Q: The target is a DUF3168 domain-containing protein from Flavobacteriaceae: MKKTGGQIEYEIYNLWKDLINEEINGTFYLRGTRPINSDKEDAIISFMTGLDDQMQTGALNINIYVPDIDIGNSNSVKNIARCNELEAFMLQLTENWTVKSEYKFTLGQTINTFEEDDIHQHFVNVKLKYKRLTI

The starting design is an 84-residue minibinder: SVEGVESVSDIEEIIKELQKMPPEERKAKAKELTSQAIQLVRDLKKKLKAVQASGGSSSEISAISSKKRTIVFLVLLLRKILMQ

Predicted starting complex, target first:
């Protein structure tokens, strides 16, 4: 049976929520549910795209937001050590991901960290590609 | 008990013992160990936060973090057994 993007997002969220919540200092959120002014180390899963053929295929992002380090005089810098830890943690999860028979996951790109200039944070970006059996 | 797990070789022994069991017993034991391992990850997170808040050494923080990563690996392997 085919599933919608929200159903796929929720199912993948449920596969890892307990491990991700125990790693991060904030909360793992579904798309659109992170409080807009959060300054915590939160993670967000977002369904990005999907094709509905014999199999359902597509992409999701898991982004982990890491507050910058305050270095005084209204300046802040990337928390490099924490971003690297979270990259390694997510690599460990994605390398051992195949625990649900109906889904196959691969990384869409190397796990990397990007600036979020507007809020003085960086985010670890995990692009997941999925293939899902519909039968 | 999963609290004694310190290394990948400890995990390998747990997995080896599970593979000796009949399938039904193996899955029941893996489920039990998974619950224990997840609770240990929670406890290690709390310990890590407490040590960080009290100004603990980088080596103490690193040791707790390393053990937590090892237990997460155990959880992932146990989940693979549960899904077989």
């Amino acid at each position: 049976m085919k599933k919608t993007g929200g159903q796929i997002e929720y199912e993948i969220y449920n596969l890892w929520k307990d491990l991700i919540n125990e790693e991060i200092n904030g909360t793992f959120y579904l798309r659109g549910t992170r409080p807009i002014n959060s300054d915590k180390e939160d993670a967000i899963i977002s369904f990005m795209t999907g094709l509905d053929d014999q199999m359902q295929t597509g992409a999701l992002n898991i982004n982990i937001y890491v507050p910058d380090i305050d270095i005084g005089n209204s300046n802040s810098v990337k928390n490099i050590a924490r971003c690297n830890e979270l990259e390694a943690f997510m690599l460990q999860l994605t390398e051992n991901w195949t625990v649900k028979s109906e889904y196959k996951f691969t990384l869409g790109q190397t796990i990397n960290t990007f600036e979020e200039d507007d809020i003085h944070q960086h985010f670890v970006n995990v692009k997941l590609k999925y293939k899902r059996l519909t039968i | 008990s999963v609290e004694g797990v310190e290394s990948v070789s400890d995990i390998e022994e747990i997995i080896k013992e599970l593979q000796k069991m009949p399938p039904e017993e193996r899955k029941a034991k893996a489920k039990e160990l998974t619950s224990q391992a997840i609770q240990l990850v929670r406890d290690l997170k709390k310990k890590l936060k407490a040590v960080q808040a009290s100004g603990g050494s980088s080596s103490e923080i690193s040791a707790i973090s390393s053990k937590k990563r090892t237990i997460v690996f155990l959880v992932l392997l146990l989940r693979k057994i549960l899904m077989q």

Where does it sit?

A: Its second and third helices cover a mostly helical site, where the target's hydrophobic Leu19 and Leu93 lie near acidic Asp18, Glu22 and Glu23. All structures and outcomes here are computed predictions, untested by experiment.

Q: The first trial is p.Val5Ile, at a binder loop residue with no steady target contact. Does the variant bind more tightly or more loosely?

A: Far more loosely, by prediction, than the parent, meaning the best design so far. No reliable bound arrangement emerges, and the contacts do not explain why.

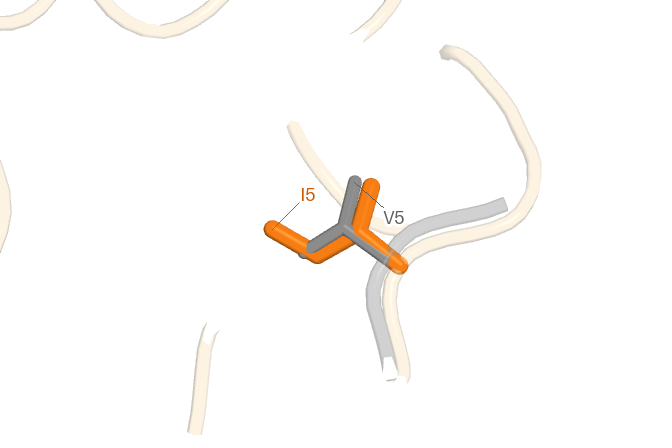
The p.Val5Ile variant is overlaid on the parent, old side chain gray and new orange, with no target residue (blue elsewhere) close enough to draw. These views use one predicted model apiece and draw its polar contacts as dashes; only those that persist from model to model count as bonds in the text.

Q: In helix 2, Ile38 grazes target Asp18, while Lys45 rests against target Glu22 and hydrogen-bonds to the backbone of Asn21 and Ile24. Is binding better after p.Ile38Met + p.Lys45Gln?

A: No, it is predicted to be far worse, with no dependable placement. Shorter, neutral glutamine may miss those backbone bonds, though methionine could also contribute.

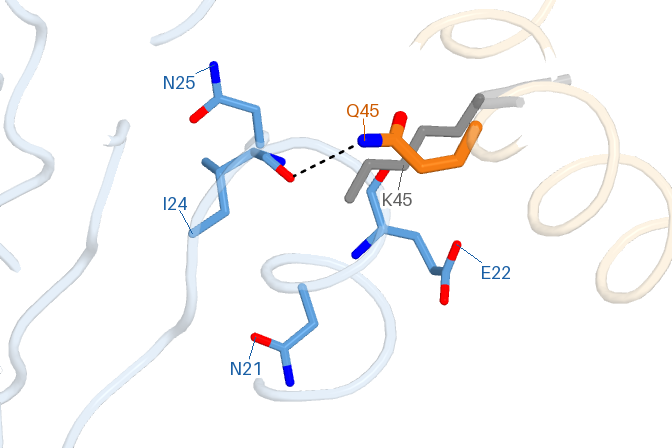
Here p.Lys45Gln appears with target Asn21, Glu22, Ile24 and Asn25.

Q: Arg79 in helix 3 forms a salt bridge with target Asp18. If we make p.Arg79Val, do we lose affinity?

A: Yes, predicted affinity falls sharply, and the docking becomes uncertain. Valine offers neither charge nor hydrogen bonding, which suggests this position needs a polar link to the target.

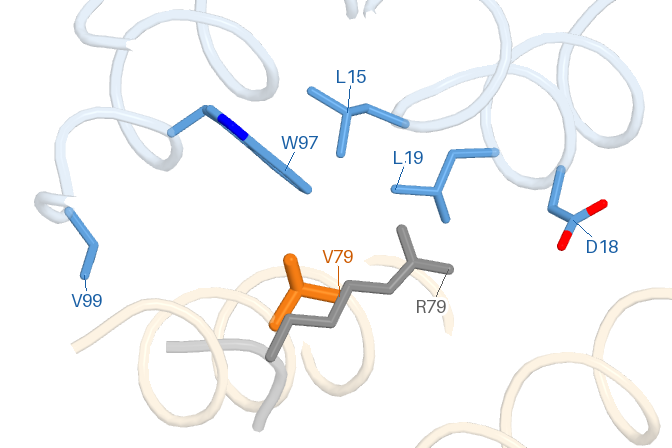
Target Leu15, Asp18, Leu19 and Trp97 surround p.Arg79Val.

Q: Along helix 3, Lys68 pairs with target Glu23, Val72 touches target Leu19, and Lys80 hydrogen-bonds to target Asn96. Is p.Lys68Ile + p.Val72Ile + p.Lys80Arg an improvement or a regression?

A: A large predicted regression, without a convincing complex. Losing the salt bridge is a plausible cause, but the three changes cannot be separated.

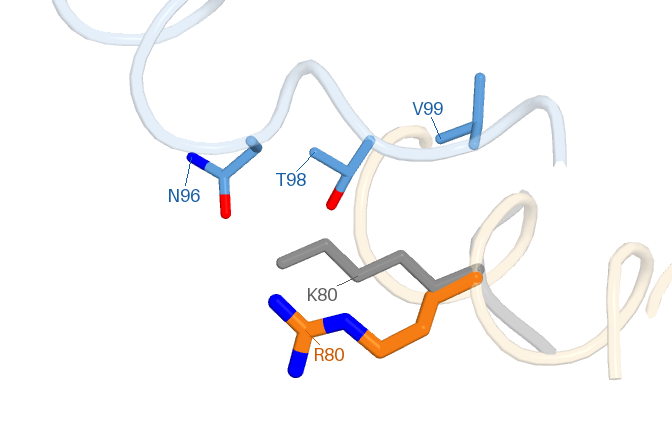
An overlay on the parent shows p.Lys80Arg near target Asn96, Thr98 and Val99.

Q: Binder Arg69 brushes target Gln92, and Leu76 nestles among target Leu19, Gln92, Leu93 and Asn96. Does p.Arg69Leu + p.Leu76Val tighten or loosen binding?

A: Modelled binding is much looser, with no clear binding mode. Valine may be too short to fill leucine's place, although both changes could matter.

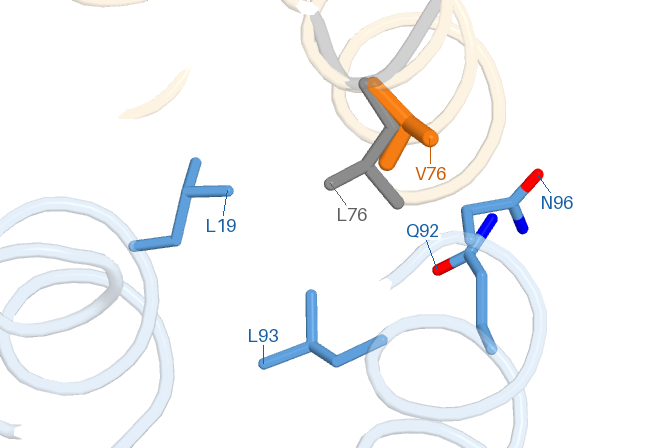
Overlaid on the parent, p.Leu76Val faces target Leu19, Gln92, Leu93 and Asn96.

Q: Binder Arg42 makes a salt bridge to target Glu22, Lys45 holds the target backbone, and Leu76 covers the patch around target Leu19. Is binding better after p.Arg42Glu + p.Lys45Gln + p.Leu76Ile?

A: No, it is computed to be far worse, and the interface is unresolved. The new glutamate may repel target Glu22 while the other changes disturb further contacts.

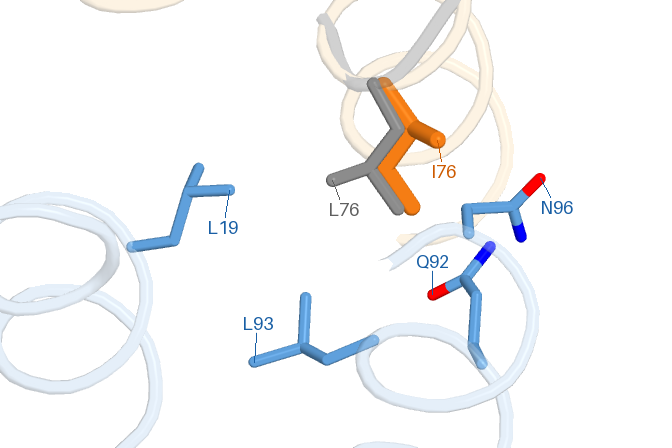
The overlay places p.Leu76Ile beside target Leu19, Gln92, Leu93 and Asn96.

Q: Neither Ile11 in helix 1 nor Ser65 in helix 3 steadily touches the target. Does p.Ile11Val + p.Ser65Lys cost affinity?

A: No, predicted affinity rises, and both changes enter the parent. Val11 still makes no steady contact, while Lys65 forms a salt bridge with target Glu85. A long, positive side chain reaching an acid that serine cannot is the likely explanation, though it is not tested alone.

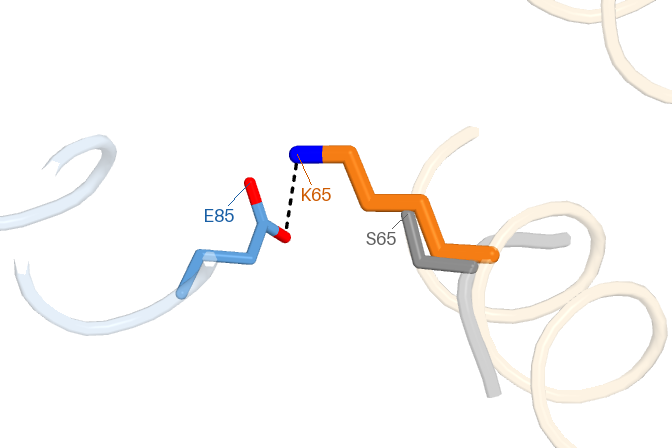
The change p.Ser65Lys is shown with target Glu85.

Q: In this parent, Lys45 holds the target backbone, Arg69 lies against target Gln92, and Val75 meets target Leu19. Is p.Lys45Gln + p.Arg69Lys + p.Val75Asn an improvement or a regression?

A: A severe regression in the prediction, which cannot place the binder reliably. Polar asparagine probably suits a leucine surface poorly, and the backbone bonds are also at risk.

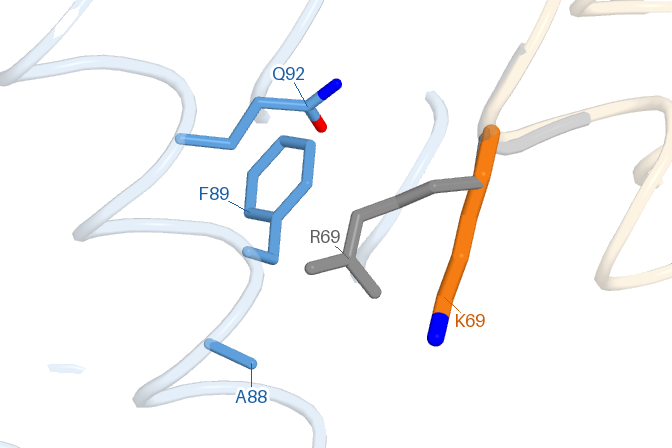
An overlay shows p.Arg69Lys with target Ala88, Phe89 and Gln92.

Q: Binder Lys68 now bonds to the backbone of target Glu22 besides pairing with Glu23. With Arg69 on target Gln92 and Leu76 in its patch, is binding tighter or looser after p.Lys68Ile + p.Arg69Lys + p.Leu76Ser?

A: It is expected to be far looser, with no trustworthy bound structure. Isoleucine cannot make lysine's polar contacts, and small, polar serine likely leaves hydrophobic surface uncovered.

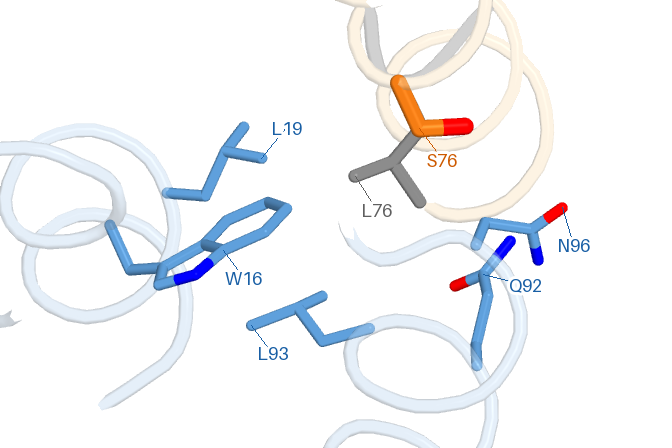
Target Trp16, Leu19, Gln92, Leu93 and Asn96 frame the overlaid p.Leu76Ser.

Q: Val41 in helix 2 leans on target Glu22. Is binding better after p.Val41Leu, or not?

A: Better, yes, as modelled, so Leu41 joins the parent. It still touches target Glu22, while binder Val72 moves from target Leu19 to Phe89 and binder Arg79 loses its bridge to Asp18. The longer side chain may seat the helices a little differently, but the contacts give no clear reason for the gain.

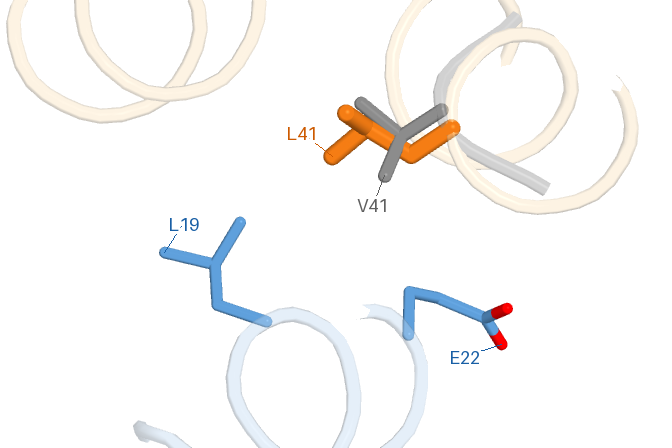
The change p.Val41Leu sits beside target Leu19 and Glu22.

Q: Binder Ile38 now contacts target Asp18, Leu41 meets target Glu22, and Met83 lies on target Val99 and Lys100. If we make p.Ile38Met + p.Leu41Arg + p.Met83Gln, do we lose affinity?

A: Yes, computed affinity drops steeply, and the placement is uncertain. Arginine might seem to suit a nearby glutamate, but position 41 may need compact nonpolar packing instead. The accompanying changes leave that open.

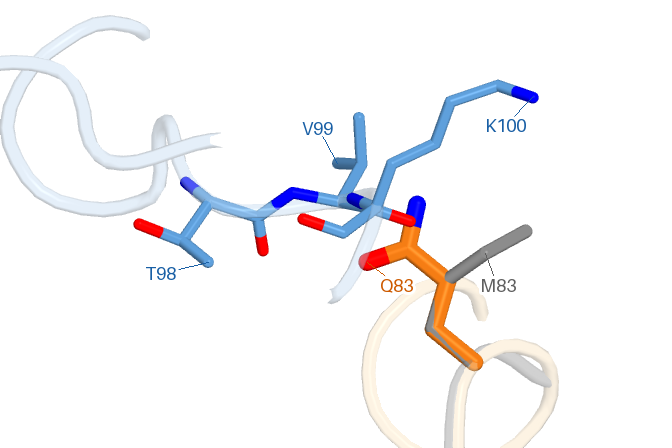
The overlaid p.Met83Gln appears with target Thr98, Val99 and Lys100.

Q: Binder Val72 rests on target Phe89. Is p.Val72Leu an improvement or a regression?

A: A predicted regression. Leu72 reaches target Leu19, Phe89 and Gln92, but binder Leu76 loses its contact with Leu19. The extra bulk seems to compete with the neighbour one helical turn away, so touching more residues need not help.

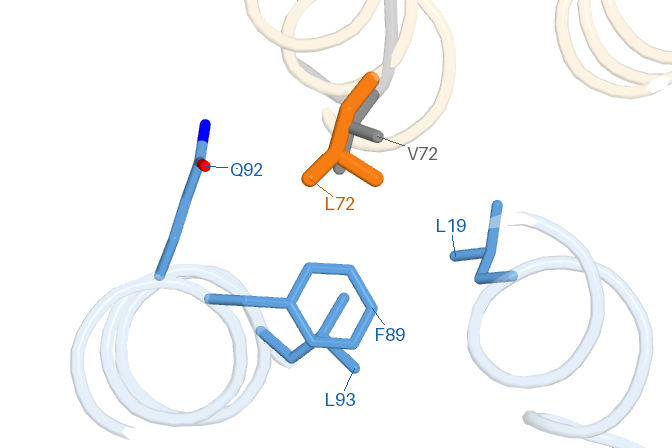
Target Leu19, Phe89, Gln92 and Leu93 surround p.Val72Leu.

Q: Binder Lys45 bonds to the target backbone, Val75 touches target Leu19, and Met83 meets target Val99 and Lys100. Does p.Lys45Arg + p.Val75Leu + p.Met83Phe bind more tightly or more loosely?

A: Much more loosely, by prediction. Arg45 and Leu75 keep their predecessors' contacts, Phe83 shifts to target Thr98, and binder Ile38 leaves target Asp18. Three larger side chains may fit less well, but none can be singled out.

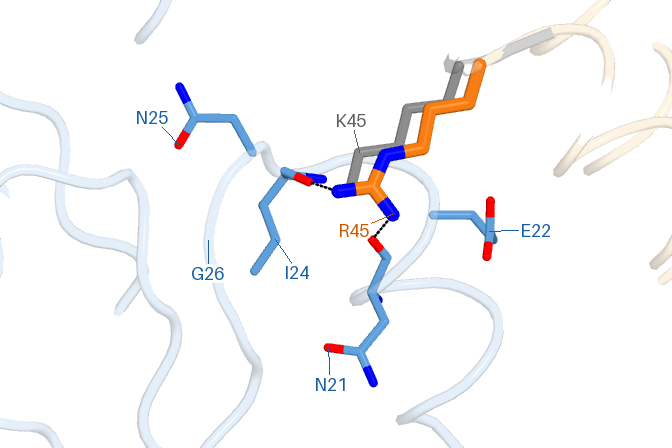
Here p.Lys45Arg is drawn with target Asn21, Glu22, Ile24, Asn25 and Gly26.

Q: Binder Leu41 and Val72 sit against target Glu22 and Phe89, respectively. Is binding better after p.Leu41His + p.Val72His?

A: No, modelled binding is far worse, with no settled complex. Rigid, polar rings are probably poor substitutes for aliphatic side chains in these spaces.

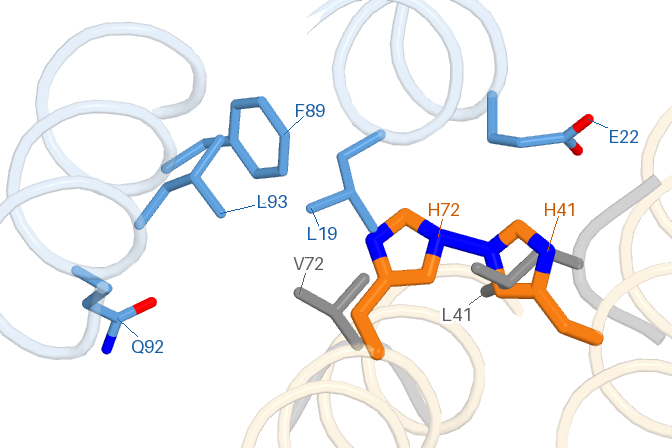
The pair p.Leu41His + p.Val72His appears with target Leu19, Glu22, Phe89, Gln92 and Leu93.

Q: Binder Leu76 currently touches target Leu19, Gln92 and Asn96. Do we lose affinity with p.Leu76Ala?

A: Yes, predicted affinity falls. Ala76 retains only target Asn96, which binder Phe73 now also touches. This single change suggests that leucine's reach across the patch matters, since a methyl group cannot span it.

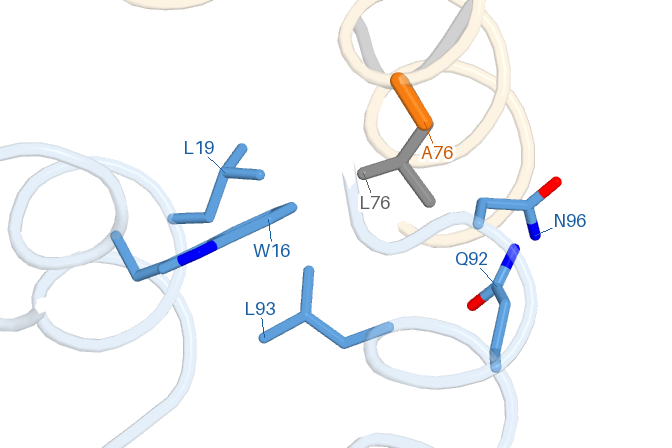
Target Trp16, Leu19, Gln92, Leu93 and Asn96 are drawn around p.Leu76Ala.

Q: Take binder Lys45 on the target backbone, Leu76 in that patch, and Met83 against target Val99 and Lys100. Is p.Lys45Glu + p.Leu76Ile + p.Met83Lys an improvement or a regression?

A: A large computed regression, lacking a credible docking. Glutamate cannot donate lysine's hydrogen bonds, isoleucine branches differently from leucine, and Lys83 may repel target Lys100. Any of these could contribute.

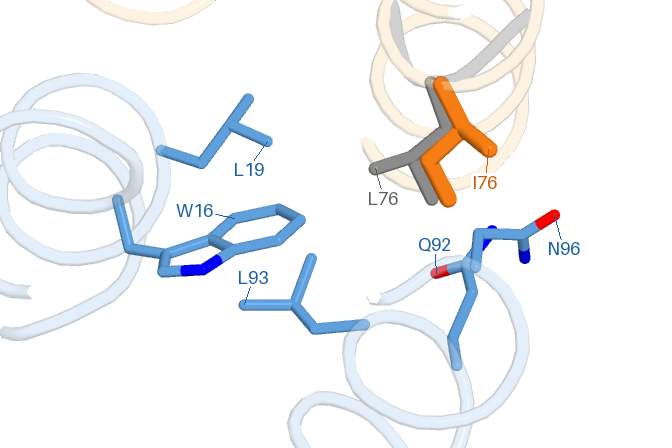
An overlay sets p.Leu76Ile among target Trp16, Leu19, Gln92, Leu93 and Asn96.

Q: Binder Arg42 pairs with target Glu22, Arg79 now bonds to the backbone of target Leu15, and Met83 contacts target Val99 and Lys100. Is binding better after p.Arg42His + p.Arg79Asp + p.Met83Gly?

A: Better, yes, in the prediction, and all three carry forward. His42 touches and hydrogen-bonds to target Glu22. Asp79 hydrogen-bonds to target Trp97 and forms a salt bridge with Lys100, while Gly83 has no steady contact. Binder Lys80 gains a bond to the backbone of target Asn96, and binder Ile38 loses target Asp18.

Aspartate plausibly helps by finding new polar partners, which valine at that position could not offer, and glycine may leave room for them. No variant isolates either effect.

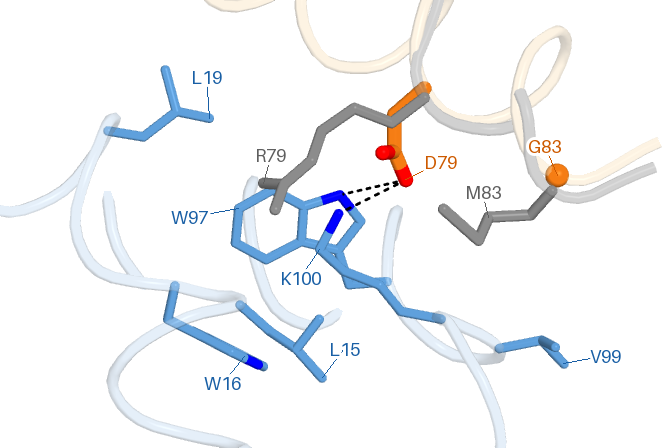
The changes p.Arg79Asp + p.Met83Gly appear with target Leu15, Trp97, Val99 and Lys100.

Q: Binder Leu76 now lies against target Leu19, Gln92, Asn96 and Trp97. If we make p.Leu76Arg, do we lose affinity?

A: Yes, expected affinity falls a long way. Arg76 bonds to the backbone of target Gln92 and Glu95 and touches Gln92 and Trp97, but no longer Leu19. Binder Asp79 loses its salt bridge and Lys80 its backbone bond. A long, charged side chain apparently gives up hydrophobic packing and unsettles its neighbours.

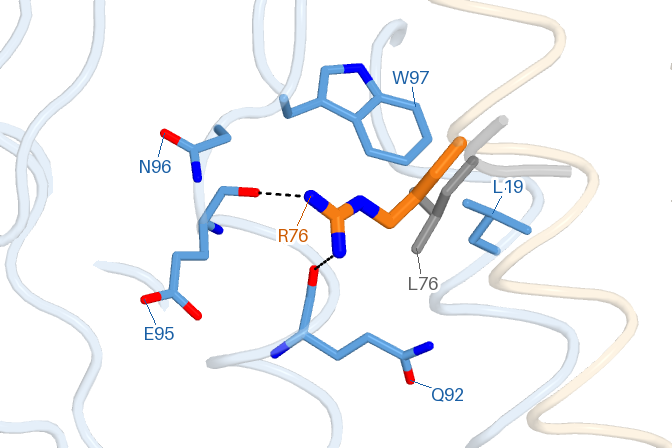
Target Leu19, Gln92, Glu95, Asn96 and Trp97 surround p.Leu76Arg.

Q: Which design ranks highest overall?

A: The one carrying p.Ile11Val + p.Val41Leu + p.Arg42His + p.Ser65Lys + p.Arg79Asp + p.Met83Gly. It is predicted to bind far better than the start, with a confidently modelled interface.

Its sequence is: SVEGVESVSDVEEIIKELQKMPPEERKAKAKELTSQAIQLLHDLKKKLKAVQASGGSSSEISAIKSKKRTIVFLVLLLDKILGQ

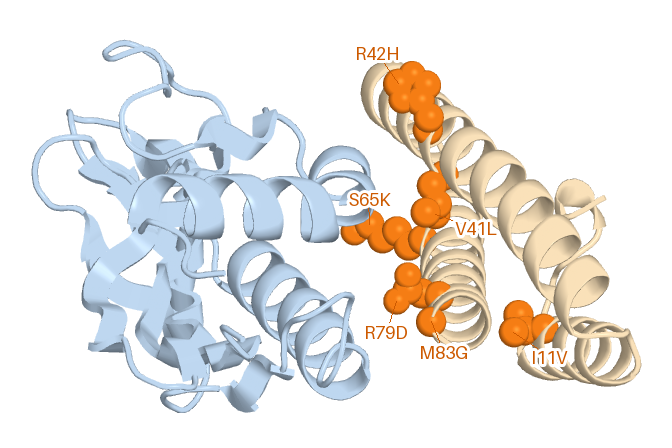
The whole final complex shows the target in pale blue and the binder in pale orange, with side chains that differ from the start as orange spheres.

Q: What does this target want from a binder?

A: The predictions favor a closely fitted aliphatic centre on helix 3. Binder Val72, Val75 and Leu76 share target Leu19, with Val72 extending to Phe89 and Leu76 to Gln92, Asn96 and Trp97. On helix 2, they favor leucine over valine at position 41, against target Glu22.

Around that centre, the favored design matches polar groups to specific partners. Binder His42 and Lys68 bond to target Glu22, binder Lys45 and Lys80 donate hydrogen bonds to the target backbone, and binder Lys65 and Asp79 pair with target Glu85 and Lys100. Most of these preferences are less certain because the changes come in groups.

The predictions argue most directly against shrinking or charging binder Leu76, enlarging Val72 to leucine, or putting nonpolar valine at position 79. They also disfavor isoleucine at position 5, a reminder that even a mild change outside the interface can matter.